# A minibinder for a Sphingobium DUF6950 protein

A tryptophan on a helix is the landmark of this site on the target, a DUF6950 domain-containing protein from Sphingobium. Nonpolar side chains surround it, with charged residues farther out.

Target sequence: MFERTTQWPDALSTYLDRVSDYRFQWGATKPDTHDCATFVCGAIKAQTGVDLSEDFAGKYTSWIEAGKWLIENGYRSFYDCVTQRLGESVHASQARRGDIVGRQANGRFYLGVCVGKFSYFLDDNGLAPWPTLDCDACWRIG

Starting minibinder, 80 residues: QKLNIHVSDKKDREFLARKFKEMAEALKAKDYMAAFDAFQQVAASDNPQVKKALAQVMSVDDEEEVLDRLEEAIKQLEAQ

Predicted starting complex, target first:
């Protein structure tokens, strides 16, 4: 469990505004970039000051290097790497703004950040909203 | 080094061949997100033979070598 700061609502809004036009980059190795895992970890950091991506951010610059990193560290995905640190999930109906949500599609598991009725997920075109109640799982932050 | 791909379970063998084909086609199209999505689906397998096969394919440093290994691995899987 992580403790939210007293400024967390404004910090989260500021974070999401700042990264809204970021580009995709494996490992977030360039200015104004993120990947699917570092996006979620950035939202947690904005709210709590805890950076769950310290172990992997900047450690790879390509999908090949990302894959090698996962194999070497025994993870099935970067989402697996992050969610192991968040603990047990609850039903998505319990999601609040700032919580992490999970969605299953096509045998894959995606993480996003709840902003209320919608949650943001990173896709090929950037951050995209999905209805929060259509998500499968929620990890409470704070 | 020479690939040695062996997956005894028929369903896992068919799954792996399908995902390696998806990875190969994604790489040919330079769709690295699709390639990595297929990679992660294979990495999620609990079958040690599937994990070992994935590690053999990914043990090289460049994309053309990964593609060559994928194509050889598919060939070996379909011959089993």
């Amino acid at each position: 469990m992580f403790e939210r700061t007293t400024q967390w609502p404004d910090a989260l809004s500021t974070y999401l505004d700042r990264v809204s036009d970021y580009r995709f980059q494996w490992g977030a190795t360039k200015p104004d970039t993120h990947d699917c895992a570092t996006f979620v970890c950035g939202a947690i950091k904005a709210q709590t000051g805890v950076d769950l991506s310290e172990d992997f951010a900047g450690k790879y610059t390509s999908w090949i290097e990302a894959g090698k990193w996962l194999i070497e560290n025994g993870y099935r995905s970067f989402y697996d790497c992050v969610t192991q640190r968040l603990g047990e999930s609850v039903h998505a109906s319990q999601a609040r703004r700032g919580d992490i949500v999970g969605r299953q599609a096509n045998g894959r598991f995606y993480l996003g950040v709840c902003v209320g009725k919608f949650s943001y997920f990173l896709d090929d075109n950037g951050l995209a909203p999905w209805p929060t109640l259509d998500c499968d799982a929620c990890w409470r932050i704070g | 080094q020479k690939l040695n791909i062996h997956v005894s379970d028929k369903k896992d063998r068919e799954f792996l061949a399908r995902k390696f084909k998806e990875m190969a086609e994604a790489l040919k199209a330079k769709d690295y997100m699709a390639a990595f999505d297929a990679f992660q689906q294979v990495a999620a397998s609990d079958n040690p033979q599937v994990k070992k096969a994935l590690a053999q394919v990914m043990s090289v440093d460049d994309e053309e070598e990964v593609l060559d290994r994928l194509e050889e691995a598919i060939k070996q899987l379909e011959a089993q």

The binder's second helix lays Phe36 against target Trp26 and Trp63, while binder Asp37, Asp46 and Asp61 form salt bridges with target Arg108, Arg76 and Lys68, respectively. Each mutant is built on, and compared with, the best design so far, called the baseline. All structures and outcomes here are computed predictions, not measurements.

## The aromatic center

In silico, the Phe36Tyr mutant's affinity is on par with the baseline, so Phe stays. Tyrosine keeps target Trp26, Trp63 and Leu70 but loses Ala66 and Phe78, and binder Gln40 and Ala44 each lose a hydrogen bond. The shared ring may preserve the packing that matters.

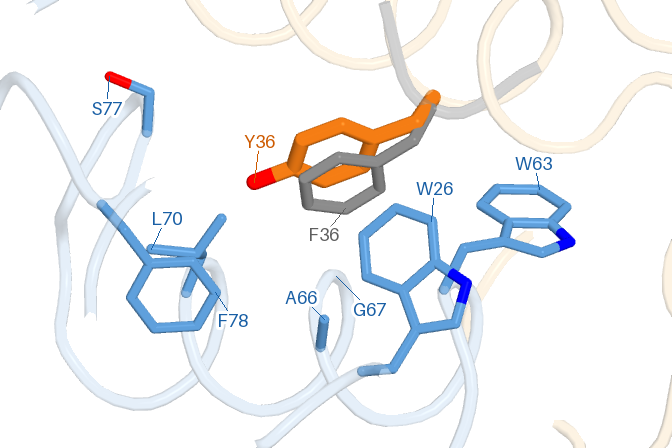
Phe36Tyr near target Trp26, Trp63 and Leu70, with the old side chain gray, the new one orange and target residues blue. Each close-up shows one of several predicted models, with close polar atoms joined by dashes; a bond that most other predictions lack is treated as absent in the text.

If Phe36Gln is applied, binding is predicted to go down. The complex cannot be modeled reliably, but a flexible amide is probably a poor substitute for a ring among five nonpolar target residues.

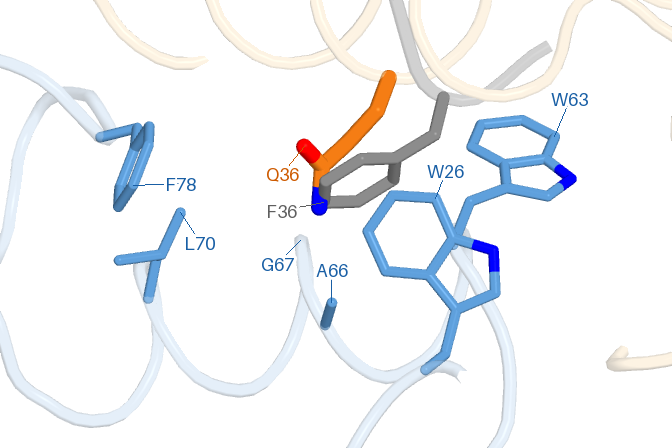
Phe36Gln with target Trp26, Trp63, Leu70 and Phe78.

## Along the second helix

Binding is next examined for Ala34Leu, and the prediction is a gain, making this the new baseline. Neither side chain touches the target consistently at this stage, so contacts do not explain the result. Leucine may help the binder's own packing.

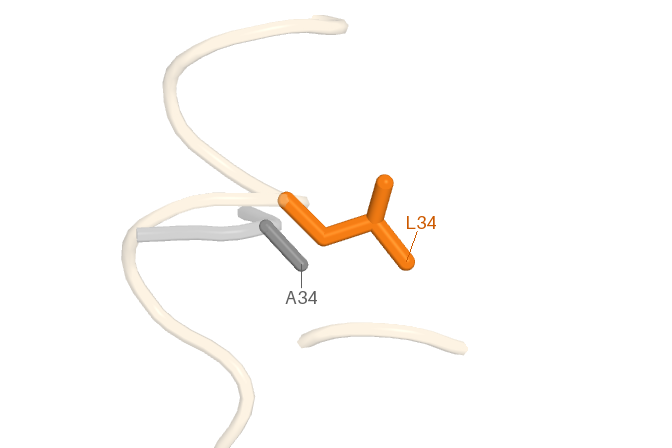
Ala34Leu, with no target residue near enough to draw.

Asp37Asn with Ala44Gly is expected to render the binder far less potent. Asn37 lies against target Gly107 and Arg108 but cannot keep the salt bridge, while Gly44 loses the backbone hydrogen bond and most contact with target Arg76. Loosening both arginines may outweigh contacts gained elsewhere, though neither replacement can be blamed alone.

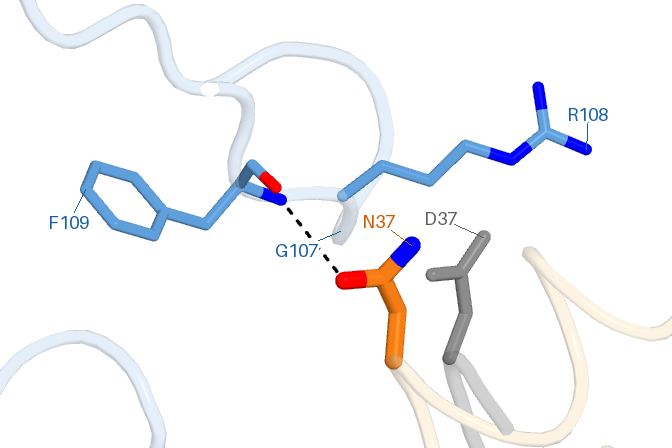
Asp37Asn beside target Gly107, Arg108 and Phe109.

When Gln40Met and Asp61Asn are modeled, the complex is stabilized, and both carry forward. Met40 trades a hydrogen bond to the target's Phe78 backbone for packing against Gly67 and Leu70, which plausibly suits its nonpolar chain. Asn61 holds target Lys68 by a hydrogen bond instead of a salt bridge. Meanwhile, target Arg108 switches its salt bridge from binder Asp37 to Asp31.

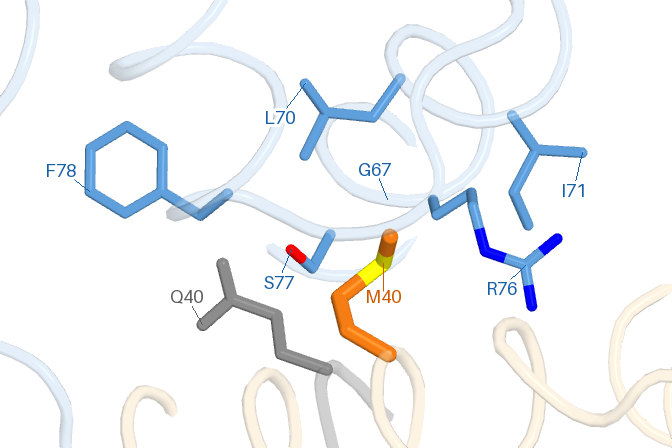
Gln40Met with target Gly67, Leu70, Ser77 and Phe78.

## The binder loop and the tryptophan pair

In silico, Val60Trp's affinity falls far below the baseline. The backbone hydrogen bond to target Lys68 disappears, and the new ring only grazes target Ile64 and Lys68. Binder Phe39 also loses Ile64, suggesting that bulk in this loop disturbs the neighboring fit.

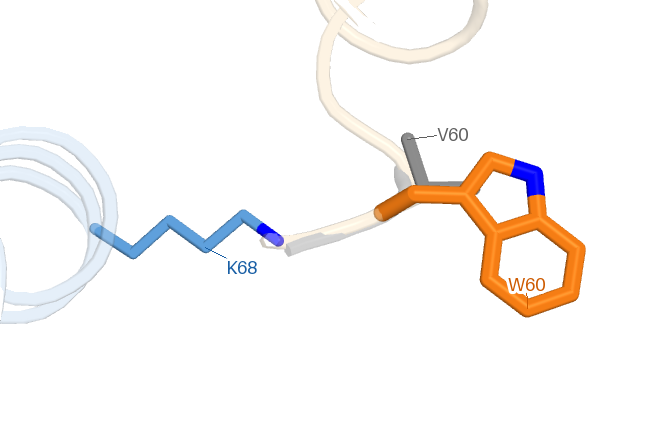
Val60Trp beside target Lys68.

If Tyr32Gln, Ala44Gly and Val60Thr are applied together, predicted binding goes up, and all three join the baseline. Gln32 still rests on target Trp63 and adds a hydrogen bond to Trp26. Gly44 and Thr60 retain the backbone bonds to target Arg76 and Lys68, so glycine need not break that link. The added bond is a plausible cause, but is not tested alone.

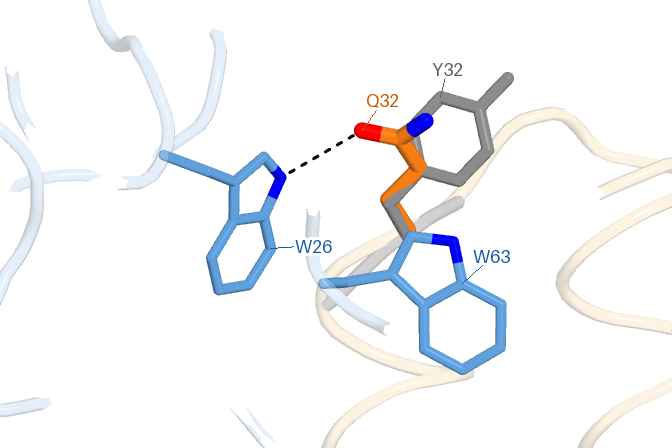
Tyr32Gln with target Trp26 and Trp63.

## The helical packing face

For Met33His with Phe39Leu, the computed result is parity in binding, and the baseline stands. His33 keeps target Phe24 and Arg108, gains Trp26 and hydrogen-bonds to Asp124. The smaller Leu39 keeps target Trp63 but gives up Ile64, Gly67 and Ile71. The effects may cancel, or both may be small.

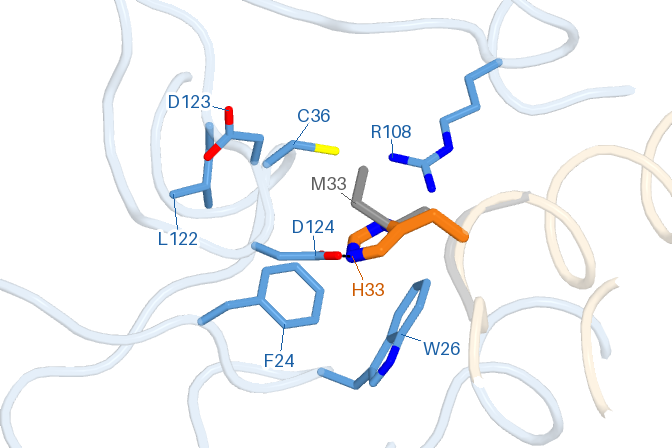
Met33His among target Phe24, Trp26, Arg108 and Asp124.

Gln32Gly, Asp37Asn and Met58Leu together are predicted to render the binder less potent. Gly32 forfeits the bond to target Trp26 and most contact with Trp63, Leu58 loses packing against target Trp63 and Ile64, and Asn37 keeps the aspartate's contacts. Thinner coverage of the tryptophans is a likely explanation.

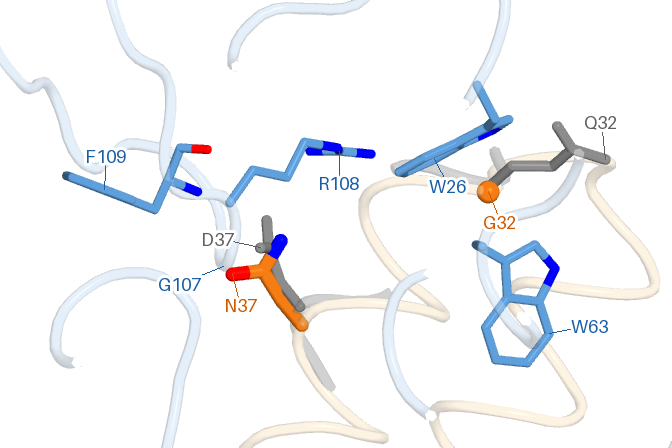
Asp37Asn and Gln32Gly with target Trp26, Trp63 and Arg108.

When Gln32Met, Phe36Asp and Phe39Tyr are modeled, the complex is greatly destabilized. No dependable arrangement emerges, so the new contacts are unknown. All three original residues touch target Trp63, and burying a charged aspartate there would probably be especially costly.

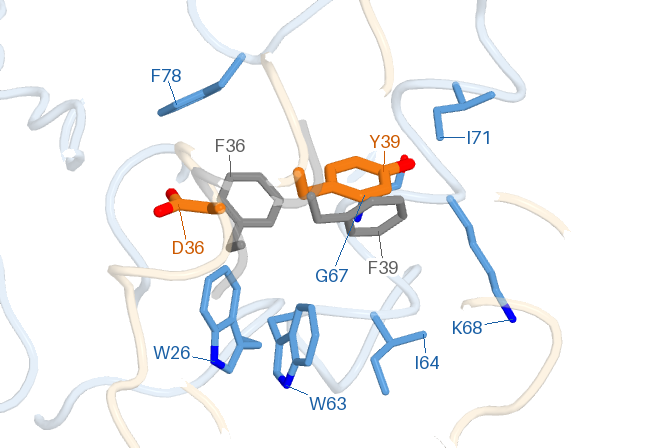
Phe36Asp and Phe39Tyr laid onto the earlier design's pose, near target Trp26, Trp63 and Ile71.

In silico, the mutant combining Ala38Leu, Phe39Leu and Met58Leu roughly matches the baseline's affinity and is not kept. Position 38 has no lasting target contact either way. Leu39 retains target Trp63 and Gly67, while Leu58 keeps only its backbone bond to target Lys68. Some packing here appears dispensable, unless Leu38 compensates indirectly.

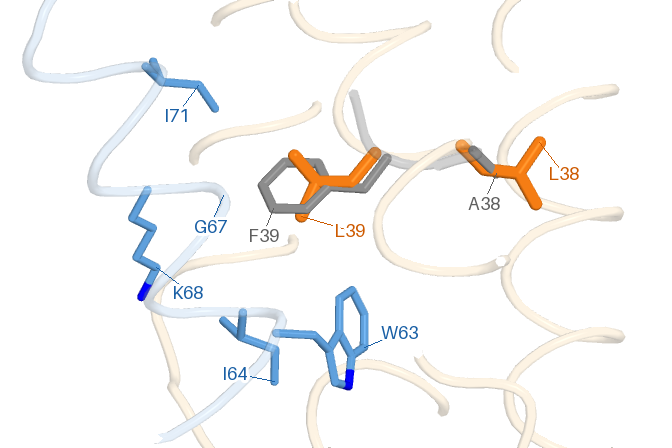
Phe39Leu and Ala38Leu with target Trp63, Ile64, Gly67 and Ile71.

If Gln32Met and Glu63Phe are applied to the binder, binding is expected to drop sharply. Met32 stays on target Trp63 but lacks the amide that bonds to Trp26. Binder position 63 loses its faint contact with the target, and Thr60 its bond to target Lys68. The missing hydrogen bonds may matter, as may the added ring on the fourth helix.

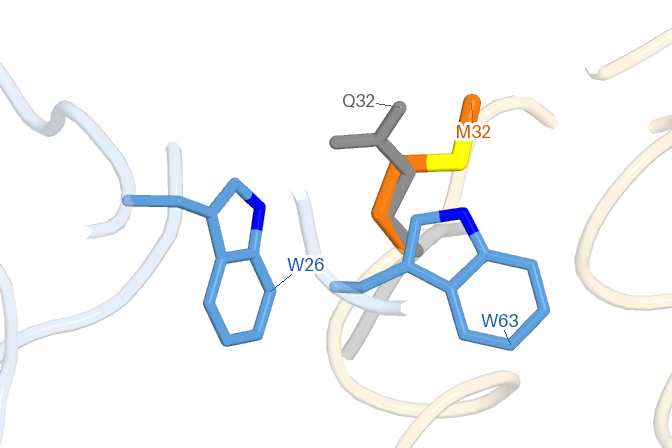
Gln32Met beside target Trp26 and Trp63.

## The charged rim

Binding is examined for Met33His with Asp37Asn, and the prediction is parity, so neither is adopted. His33 again bonds to target Asp124, while Asn37 loses its packing and moves its hydrogen bond from the backbone of target Phe109 to that of Gly107. This edge seems to accept alternative polar arrangements.

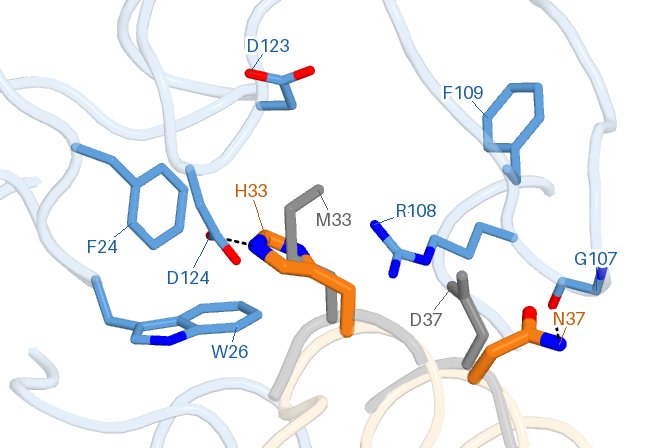
Met33His and Asp37Asn with target Phe24, Gly107, Arg108 and Asp124.

Asp46Tyr leaves the binder's predicted potency about the same, and Asp remains. The salt bridge to target Arg76 gives way to a hydrogen bond plus packing. Arginine can pair with a carboxylate or lie against a ring, and here the exchange looks even.

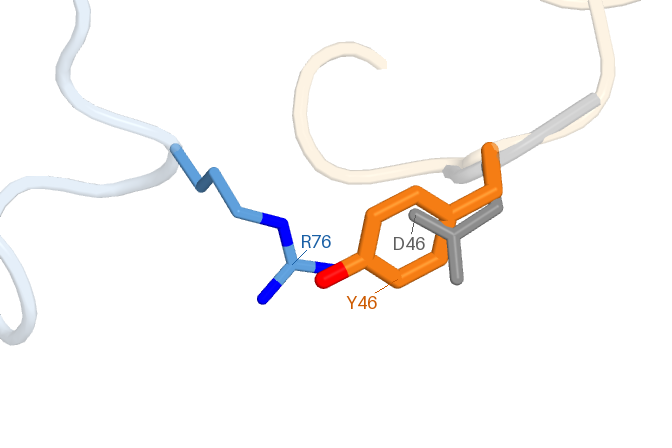
Asp46Tyr beside target Arg76.

When Leu34Phe and Asp37Asn are modeled, the complex is essentially unaffected, and the baseline holds. Leu34 by now rests against target Gly107 and Arg108, and phenylalanine adds Asn106 without evident benefit. Asn37 preserves the bond to the target's Phe109 backbone, suggesting that charge is unnecessary at position 37 in this baseline.

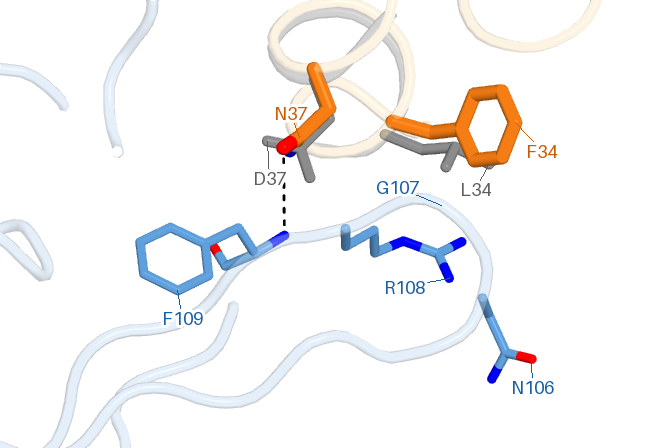
Asp37Asn and Leu34Phe with target Asn106, Gly107, Arg108 and Phe109.

## Around the target's tryptophans

In silico, Met23Gln with Ser59Asp lowers affinity relative to the baseline. Gln23 only brushes target Trp63, where methionine packs, and binder Phe39 loses target Ile64. Asp59, like serine, hardly reaches target Lys68, so its charge probably offers little compensation.

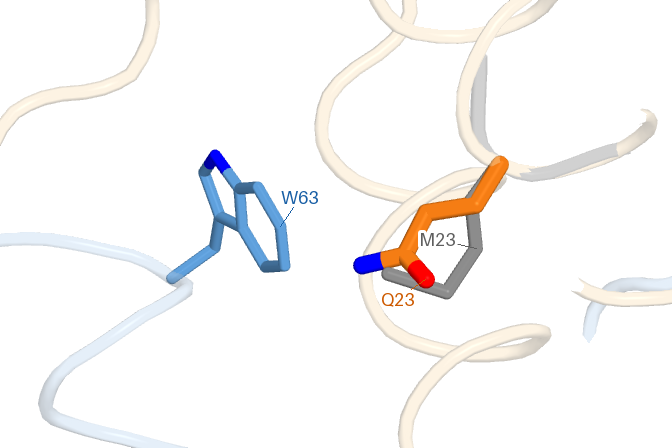
Met23Gln beside target Trp63.

If Ala35Phe and Asp37Ser are applied, predicted binding falls steeply. Phe35 still meets target Trp63, but binder Met23 no longer does, and the short Ser37 lets go of target Gly107, Arg108 and Phe109. Crowding at the center, lost reach at the rim, or both could be responsible.

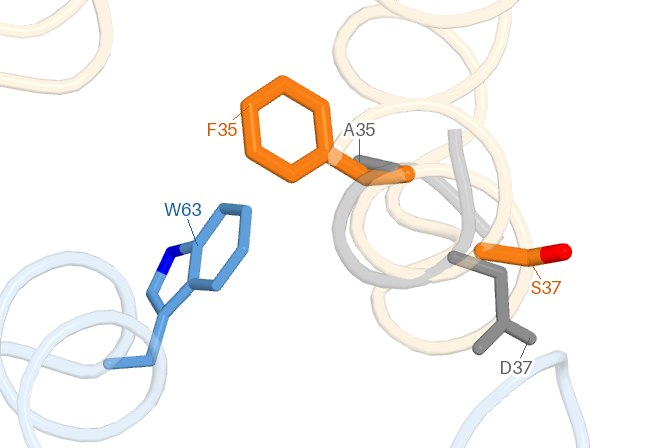
Asp37Ser and Ala35Phe with target Trp63, the old binder laid onto the new pose.

For Met33His alone, computed binding is level with the baseline, so Met stays. Histidine exchanges packing against target Asp123 and Asp124 for contact with Trp26 and a hydrogen bond to Asp124. This even trade suggests that its earlier partners, Phe39Leu and Asp37Asn, are also close to neutral.

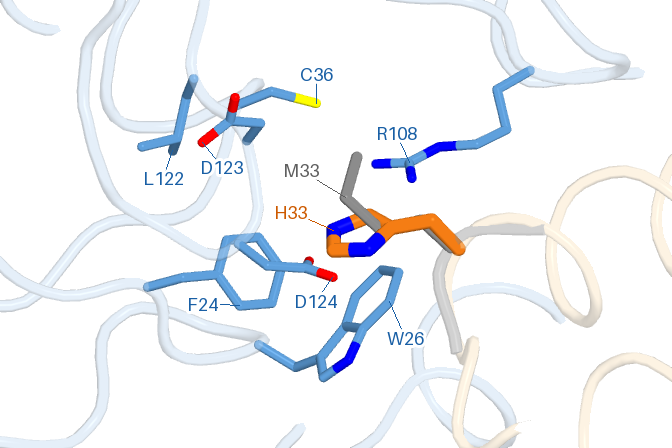
Met33His with target Phe24, Trp26, Asp123 and Asp124.

Ala35Gly is predicted to render the binder less potent. Removing the methyl group nearly ends this position's contact with target Trp63, and binder Met58 loses that ring too. A packing gap is a likely cause, perhaps compounded by glycine's tendency to loosen helices.

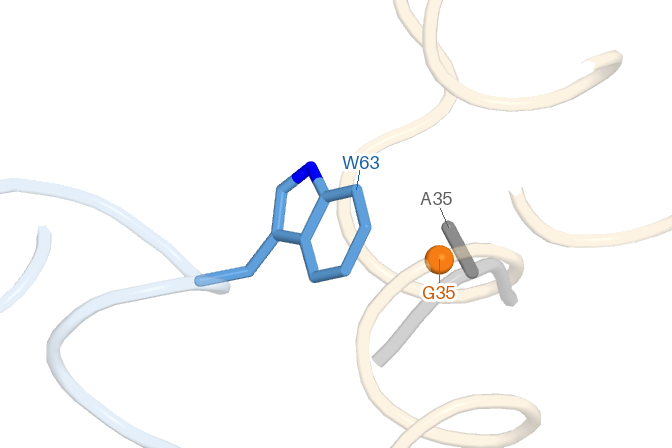
Ala35Gly beside target Trp63.

## The whole interface

The best design carries Tyr32Gln, Ala34Leu, Gln40Met, Ala44Gly, Val60Thr and Asp61Asn. It is predicted to bind far better than the starting design, with a confidently modeled interface.

Final sequence: QKLNIHVSDKKDREFLARKFKEMAEALKAKDQMLAFDAFMQVAGSDNPQVKKALAQVMSTNDEEEVLDRLEEAIKQLEAQ

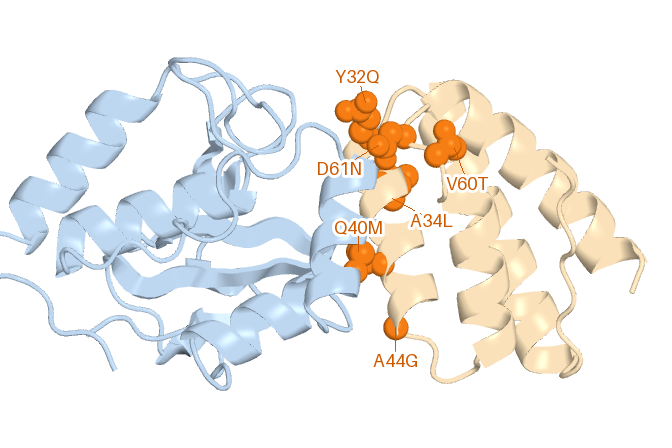
The final complex, with the target pale blue, the binder pale orange and side chains that differ from the start as orange spheres.

Above all, the predictions favor close nonpolar packing around target Trp63: an aromatic ring at binder position 36, alanine at 35 and probably methionine at 23. Combined replacements also point to Gln32 for hydrogen bonding to target Trp26, and Met40 for packing against target Gly67 and Leu70. Leucine is preferred to alanine at binder position 34, and position 39 accepts phenylalanine or leucine.

Toward the rim, the predictions allow more choice in the binder: Met or His at 33, Asp or Tyr at 46, and Asp or, in the final setting, Asn at 37. They favor a compact Val or Thr at 60, preserving the backbone bond to target Lys68, which binder Asn61 also engages.

They disfavor glutamine at binder position 36, glycine at 35 and tryptophan at 60. Asp36, Gly32 or Met32, Phe35, Ser37 and Gln23 also deserve caution, although each appears only alongside other replacements.